# Editing a minibinder against a GntR family regulator

The target is a GntR family transcriptional regulator from Micrococcales, or possibly one domain of it: MRTSTGPAARQAAYEKIRDLVLTDPAVQGTFLTEANLVDVIGLSRTPIREALIMLDAEGFVELIAHRGAYVPPSSGREIRDTLEVRQLIEIEAARKILSNGEVPVEEMRRLLHEQDALTVSEDNIPEFIAIDQMFHAAMVAAARNSVMTDIYMRLRVKHVRFGISATWTSTSRPDEVLVEHARILDALEARSIEDAIAAISAHIANTQALLLRGVDD

The starting design is a 69-residue minibinder: MDYYDEFQKEQLKELEKIYERFGDDEEFRKLFKKVKEKAGKNPLEFFKLYYKILFKFIPKNKKALLLIL

A model of the two together, with the target as the first chain:
């Protein structure tokens, strides 16, 4: 049969992969190879490869040469739901450490100073993000609830995938984040739960707004 | 207190999935080996290497990773 190649096979592969990407939660935020797709879709590599090029151009996947296709998270709803839970956990961590715990001021201040000392460039974006992650993780872990910390960390790994799928960025965001982190730490040092909630909520709302802009309307 | 152990564990699991797809790339293998060596020992170097892998191999718009802060 000639259905393993040509325009008909390519269109069949395109529709099957698009439907998989849009409807199967198990593939959201994962990498798919041509071999995986041959097994799942039942078409040959050539129409699958051609379909992936089309899907990449349309933003349904992100192709990495010789590596496979990343399936970005499917919706702005997923971004909103994920960041809602992040906010809940970060605020609860702040409540717990201000109620009956200790703010990890030394660690968070050190991280803020190190992050602020960076002039953001392509060479040090990974370091800027690593320090950012450690700043938030130190606060959450200080609440001393290992179940909450485990859930939070799984959430933050998933959160990274929203940035992977974004097609735009903000040149001012690193400077804005530094101001937002300072406000959070200032509130925690002052032991003001009202100010901490406001600072955390504003920080996460700003992150959400930027991520949603990259998705669509 | 080790604030970072659980975070490193989840990120290693994600890198292992990525390794299944990029394991033929020599630079990827080198970076992945280094990140495993830093796990549980040096959190800042671990996270820097983790984000270096993501930055180098994954997004079409590398600066978009700054949107997750």
């Amino acid at each position: 049969m000639r259905t393993s190649t040509g325009p008909a096979a390519r269109q069949a592969a395109y529709e099957k992969i698009r439907d998989l990407v849009l409807t199967d939660p198990a593939v959201q935020g994962t990498f798919l190879t041509e071999a995986n797709l041959v097994d799942v879709i039942g078409l040959s590599r050539t129409p699958i490869r051609e379909a992936l090029i089309m899907l990449d151009a349309e933003g349904f996947v992100e192709l990495i040469a010789h590596r496979g296709a990343y399936v970005p998270p499917s919706s702005g709803r997923e971004i909103r739901d994920t960041l809602e839970v992040r906010q809940l956990i970060e605020i609860e961590a702040a409540r717990k450490i201000l109620s009956n715990g200790e703010v990890p001021v030394e660690e968070m201040r050190r991280l803020l100073h190190e992050q602020d000392a960076l002039t953001v460039s392509e060479d040090n974006i990974p370091e800027f993000i690593a320090i950012d992650q450690m700043f938030h993780a130190a606060m959450v872990a200080a609440a001393r609830n290992s179940v909450m910390t485990d859930i939070y960390m799984r959430l933050r790994v998933k959160h990274v995938r929203f940035g992977i799928s974004a097609t735009w960025t903000s040149t001012s965001r690193p400077d804005e984040v530094l101001v937002e982190h300072a406000r959070i730490l200032d509130a925690l040092e002052a032991r003001s739960i009202e100010d901490a909630i406001a600072a955390i909520s504003a920080h996460i709302a700003n992150t959400q707004a930027l991520l949603l802009r990259g998705v669509d309307d | 207190m080790d604030y970072y152990d659980e975070f490193q564990k989840e990120q290693l699991k994600e890198l292992e999935k990525i390794y299944e797809r990029f394991g033929d790339d020599e630079e990827f293998r080198k970076l992945f080996k280094k990140v495993k060596e830093k796990a549980g020992k040096n959190p800042l170097e671990f996270f820097k290497l983790y984000y270096k892998i993501l930055f180098k191999f994954i997004p079409k718009n590398k600066k978009a990773l700054l949107l997750i802060l």

The site is mostly helical. The binder's N-terminus and first helix lie along target A137, M153 and V157, and its third helix covers target P126 to M134. Its fourth helix and C-terminus reach target I125, F128 and H159.

All structures and binding effects described here are predicted by computation, not measured. Each candidate is compared with the working design, the best one so far. Residues belong to the binder unless marked as the target's.

## I18->V and A64->L

I18, in the first helix, rests against target F31, while A64, in the fourth, meets target A166. With both edits, the modelled interaction gets weaker, and the starting design stays. The candidate cannot be placed reliably on the target, so its contacts are unknown. Leucine may be too bulky beside the target loop, or valine too short, but the pair cannot separate these possibilities.

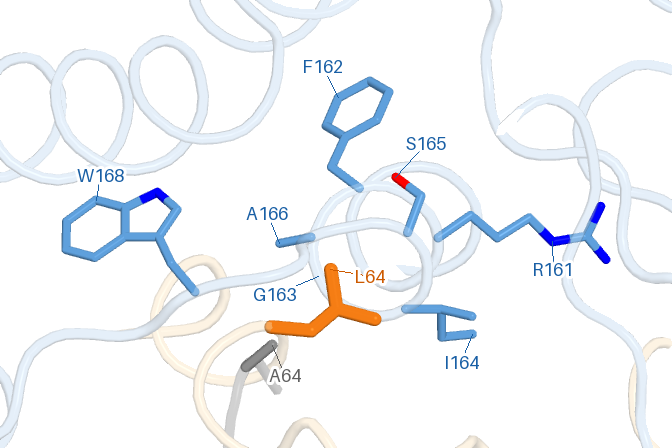
A64->L, overlaid on the earlier pose near target I164, A166 and W168, with the old side chain gray, the new one orange and target residues blue. The close-ups each come from a single predicted structure, whose polar contacts are dashed; the description keeps to bonds found in a majority of the models.

## Y51->F

In the third helix, Y51 lies across target P126, I129 and A130 and hydrogen-bonds to target Q133. Removing its hydroxyl leaves the modelled interaction about the same, and tyrosine stays. Phenylalanine keeps those neighbours without the hydrogen bond, which suggests that the ring does most of the work.

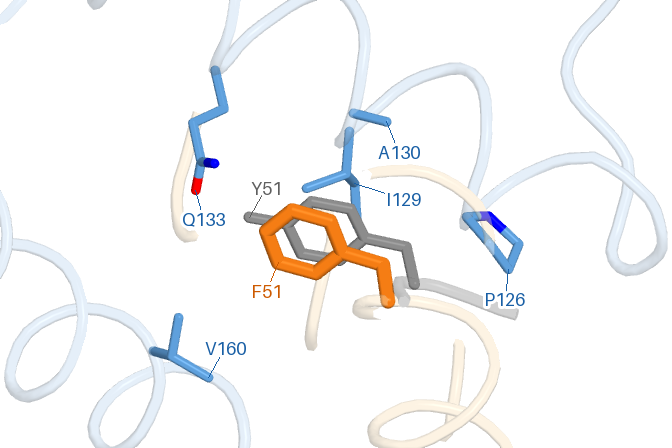
Y51->F among target P126, I129, A130 and Q133.

## P59->A

P59, in the loop before the fourth helix, only grazes target E62 and I164. The modelled interaction gets stronger, and the edit enters the working design. Alanine itself merely brushes target I164, although the distant R21 gains a salt bridge to target D24. Releasing proline's backbone constraint may let the binder settle more favorably.

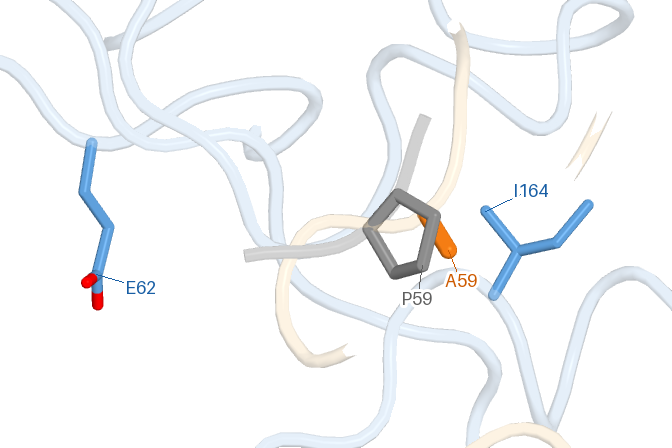
P59->A near target E62 and I164.

## Y3->H and F47->V

Near the N-terminus, Y3 contacts target P104, E107, A138 and A141. F47, in the third helix, covers target A130, Q133 and M134. This pair weakens the modelled interaction and is dropped. Histidine retains only target A141, and valine no longer reaches target M134. Reduced packing at either position could account for the loss.

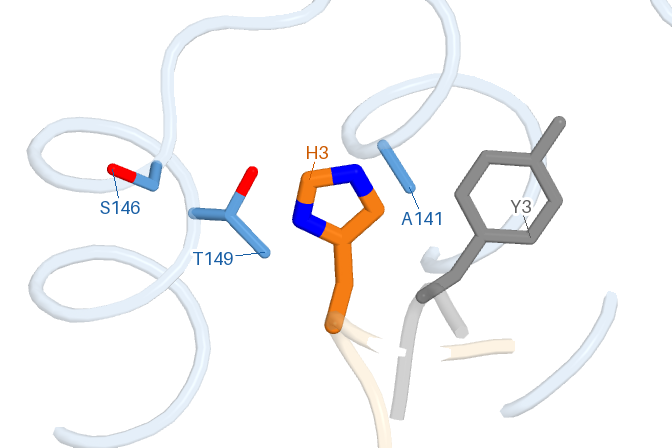
Y3->H near target A141, S146 and T149, with the old binder overlaid on the new pose.

## Y4->N and L69->N

Y4 hydrogen-bonds to target E107 and touches target M134 and A137. The C-terminal L69 nestles among target F128, I129, D132 and V177. The modelled interaction becomes much weaker, and neither edit is kept. N4 trades the tyrosine's contacts for a hydrogen bond to target D150, while N69 loses target I129 and a backbone hydrogen bond to target T207. Small polar amides probably suit one or both of these largely nonpolar patches poorly.

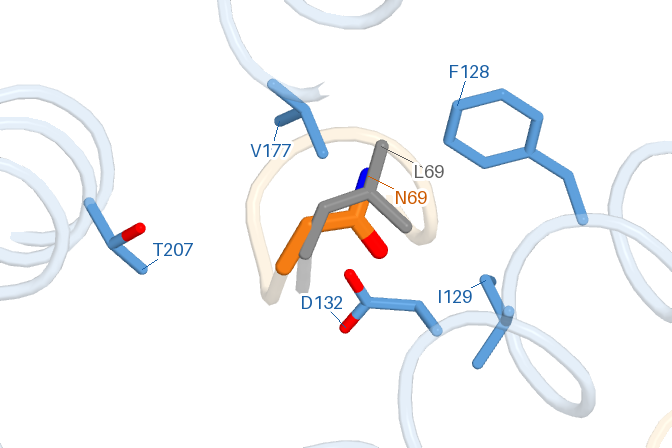
L69->N among target F128, I129, D132, V177 and T207.

## E10->F and K62->P

E10, in the first helix, forms a salt bridge with target R154, whereas K62, at the start of the fourth, scarcely reaches target I125. The modelled interaction becomes much stronger, and both edits join the working design.

F10 lies against target M153, R154 and V157, and P62 makes no lasting target contact. The ring plausibly buries nonpolar surface, including the arginine's hydrocarbon stem, which can be worth more than an exposed salt bridge. Proline may also steady the start of its helix, so the credit cannot go to either edit alone.

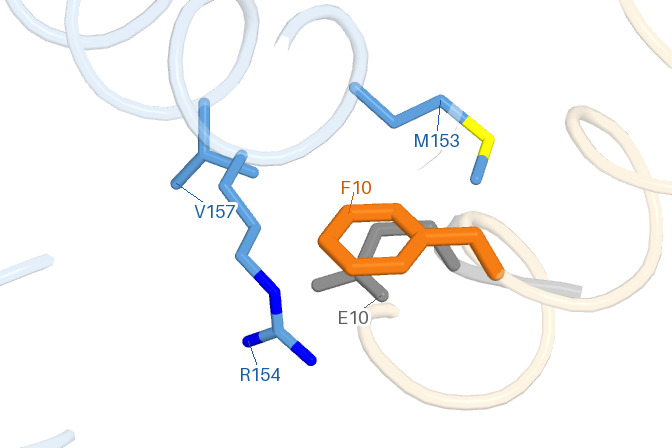
E10->F beside target M153, R154 and V157.

## E20->D

E20, late in the first helix, pairs with the positive charge of target K16. Shortening it makes little difference to the modelled interaction, so glutamate remains. Aspartate has no persistent target partner, implying that this salt bridge contributes little.

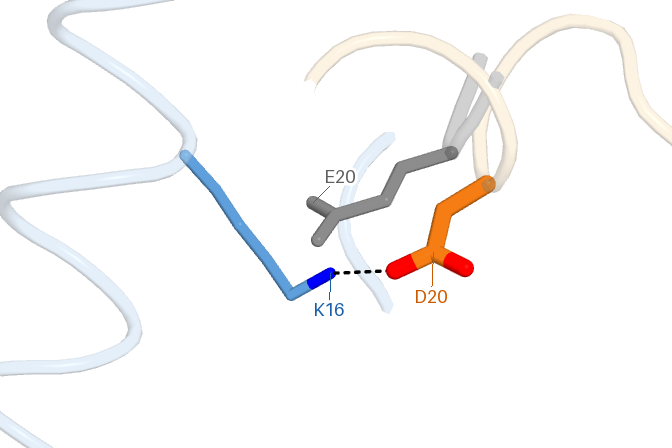
E20->D near target K16.

## R21->F

The neighbouring R21 hydrogen-bonds to target T23 and forms a salt bridge with target D24. A much weaker modelled interaction follows, and arginine is retained. Phenylalanine only skims target K16 and I41. The likely cost is the loss of polar pairing, since the ring offers neither a charge nor a hydrogen-bond donor.

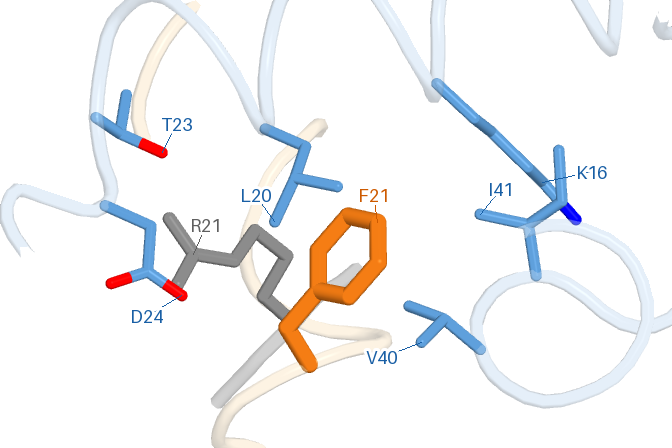
R21->F with target K16, T23, D24 and I41.

## L66->F

L66, in the fourth helix, sits against target I125 and P174. With phenylalanine there, the modelled interaction weakens sharply, and the edit is set aside. The ring keeps both partners and adds target V120 and F128. These contacts do not explain the loss, but they show that touching more residues need not improve a prediction.

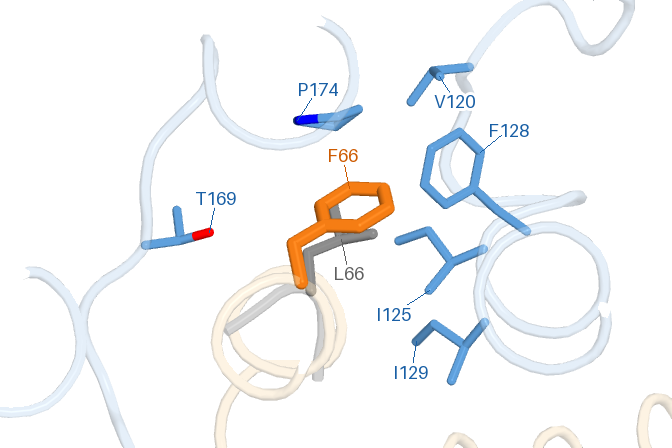
L66->F among target V120, I125, F128 and P174.

## I58->L and L66->F

The same replacement of L66, beside target I125 and P174, now accompanies an edit of third-helix I58, which leans on target I164. The modelled interaction is roughly unchanged, and the working design stands. L58 still meets target I164, and F66 has the same partners as when introduced alone. Phenylalanine therefore seems tolerable in some settings, perhaps through a small adjustment around position 58.

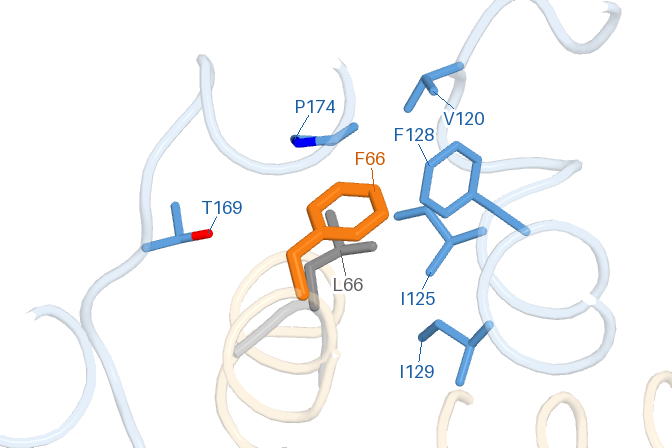
L66->F in the paired candidate, with target V120, I125, F128 and P174.

## I58->L

Here I58, against target I164, is edited by itself. The modelled interaction gets weaker, so isoleucine stays. Leucine preserves the local contact, while the distant Y3 loses target P104, E107 and A142. No local cause is evident. Because two individually unfavorable edits, this one and L66->F, are neutral together, their predicted effects do not simply add.

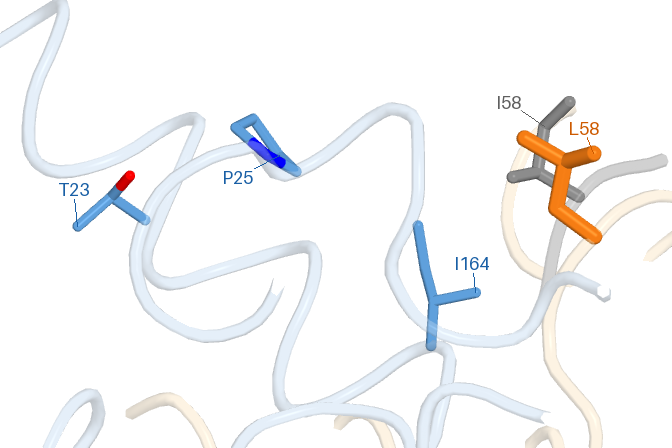
I58->L near target T23, P25 and I164.

## K52->E and I58->L

Both positions lie in the third helix, K52 against target P126 and I58 against target I164. The modelled interaction holds about level, and neither edit is adopted. Each new residue keeps its predecessor's partner. Elsewhere, K63 gains a salt bridge to target E122 and the I68 backbone a hydrogen bond to target R156, which might offset the cost of L58.

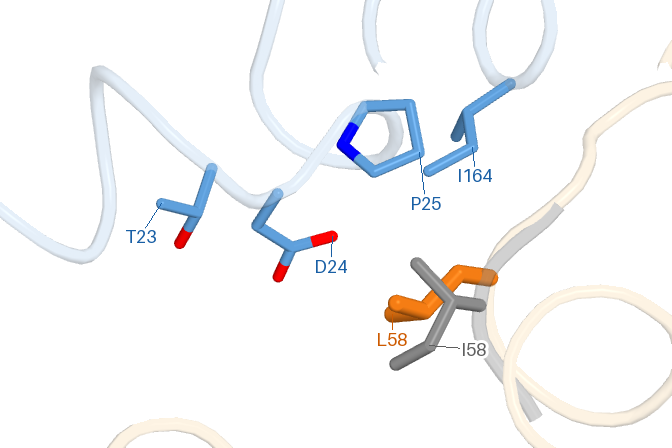
I58->L in the paired candidate, near target T23, D24, P25 and I164.

## E20->T

Threonine replaces E20, the salt-bridge partner of target K16. Little changes in the modelled interaction, and the working design is kept. T20 lacks the bridge, though its backbone hydrogen-bonds to target R10. As with aspartate, the pairing with target K16 appears dispensable.

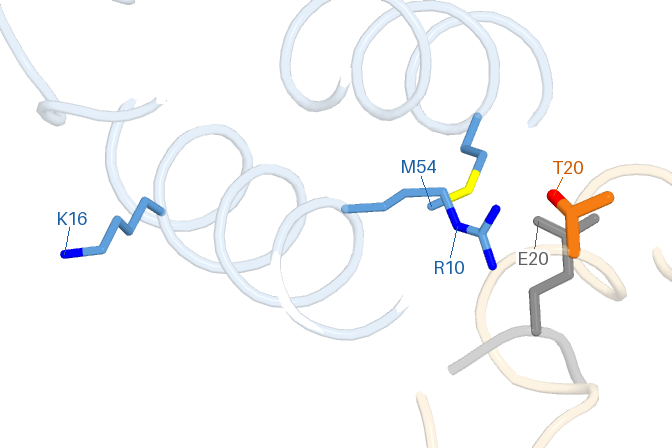
E20->T with target R10, K16 and M54.

## E6->K and P43->A

E6, in the first helix, rests on target T149 and M153, while P43, in the third, has only glancing contact with target M134. The modelled interaction stays much as it was, and the pair is not carried forward. K6 keeps target M153, forms a salt bridge with target D150 and hydrogen-bonds to the backbone of target S146. A43 remains marginal. The new polar contacts may only repay the cost of displacing water, or the two edits may cancel.

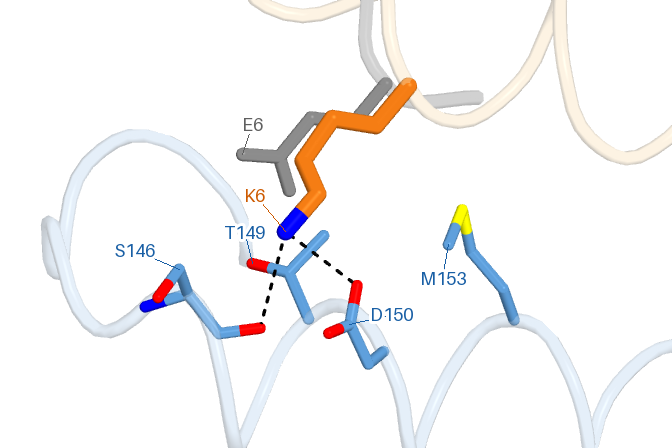
E6->K beside target S146, T149, D150 and M153.

## R21->G and I68->L

R21 engages target T23 and D24, and I68, in the fourth helix, fits against target I129, H159 and V160. Together the edits give a weaker modelled interaction and are discarded. Glycine makes only a backbone hydrogen bond to target R67, and leucine loses target I129. Losing the arginine is a plausible cause, given R21->F, but the altered branching at position 68 may also matter.

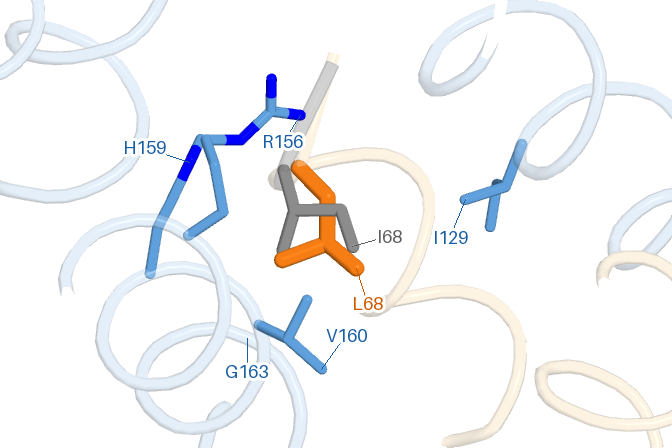
I68->L among target I129, R156, H159 and V160.

## E6->F

Phenylalanine takes the place of E6 over target T149 and M153. The modelled interaction weakens, and glutamate stays. The ring retains both partners and also lies against target D150. It may shield that carboxylate from water without the compensating charge that lysine supplies.

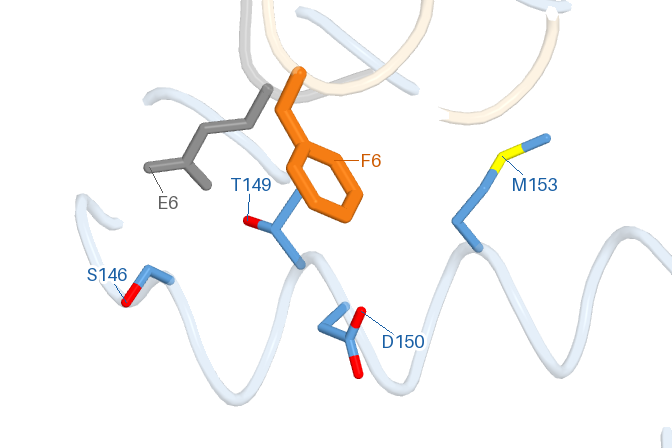
E6->F beside target S146, T149, D150 and M153.

## F47->V and L66->G

F47 covers target A130, Q133 and M134, and L66 touches target I125 and P174. The modelled interaction is far weaker with these edits, and both are rejected. Valine loses target Q133, glycine hardly reaches target R173 and L210, and the binder shifts on the target. Lost nonpolar packing is the likely cause, perhaps compounded by glycine loosening the fourth helix, though neither edit is tested alone.

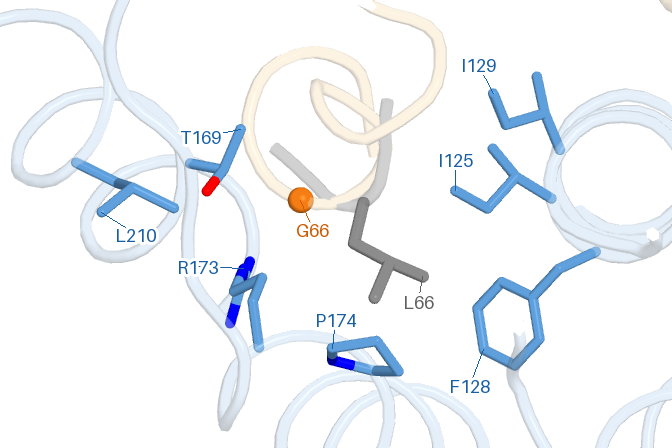
L66->G near target I125, R173, P174 and L210.

## The resulting design

The best design overall carries P59->A, E10->F and K62->P: MDYYDEFQKFQLKELEKIYERFGDDEEFRKLFKKVKEKAGKNPLEFFKLYYKILFKFIAKNPKALLLIL

Its modelled interaction is much stronger than that of the starting design, and its interface is predicted with confidence.

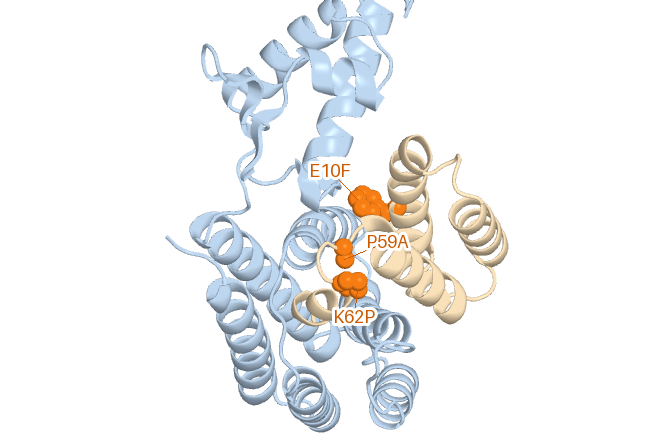
The whole final complex, with the target pale blue, the binder pale orange and the side chains from E10->F, P59->A and K62->P as orange spheres.

## What this target wants from a binder

The predictions favor broad nonpolar coverage of the target's helices. Aromatic rings supply much of it: Y3 and Y4 around target A138, F47 and Y51 over target A130 and Q133, and F10 against target M153 and V157. Position 51 accepts a ring with or without a hydroxyl. Toward the C-terminus, the favored side chains are aliphatic, with I58 on target I164, L66 by target I125 and P174, I68 by target V160, and L69 by target F128 and V177. Several of these preferences rest on paired edits.

Among polar contacts, the predictions most clearly favor R21 beside target T23 and D24, whereas the salt bridges at positions 6 and 20 show no clear benefit. Residues with little target contact also deserve attention, since alanine is preferred to proline at 59, and proline at 62 accompanies the largest predicted gain.

The models argue against shrinking the nonpolar anchors or making them polar, removing R21, and placing a ring at position 6 against target D150. Even modest changes of size or shape at 58 and 66 are risky, and are best judged in combination with the other edits present.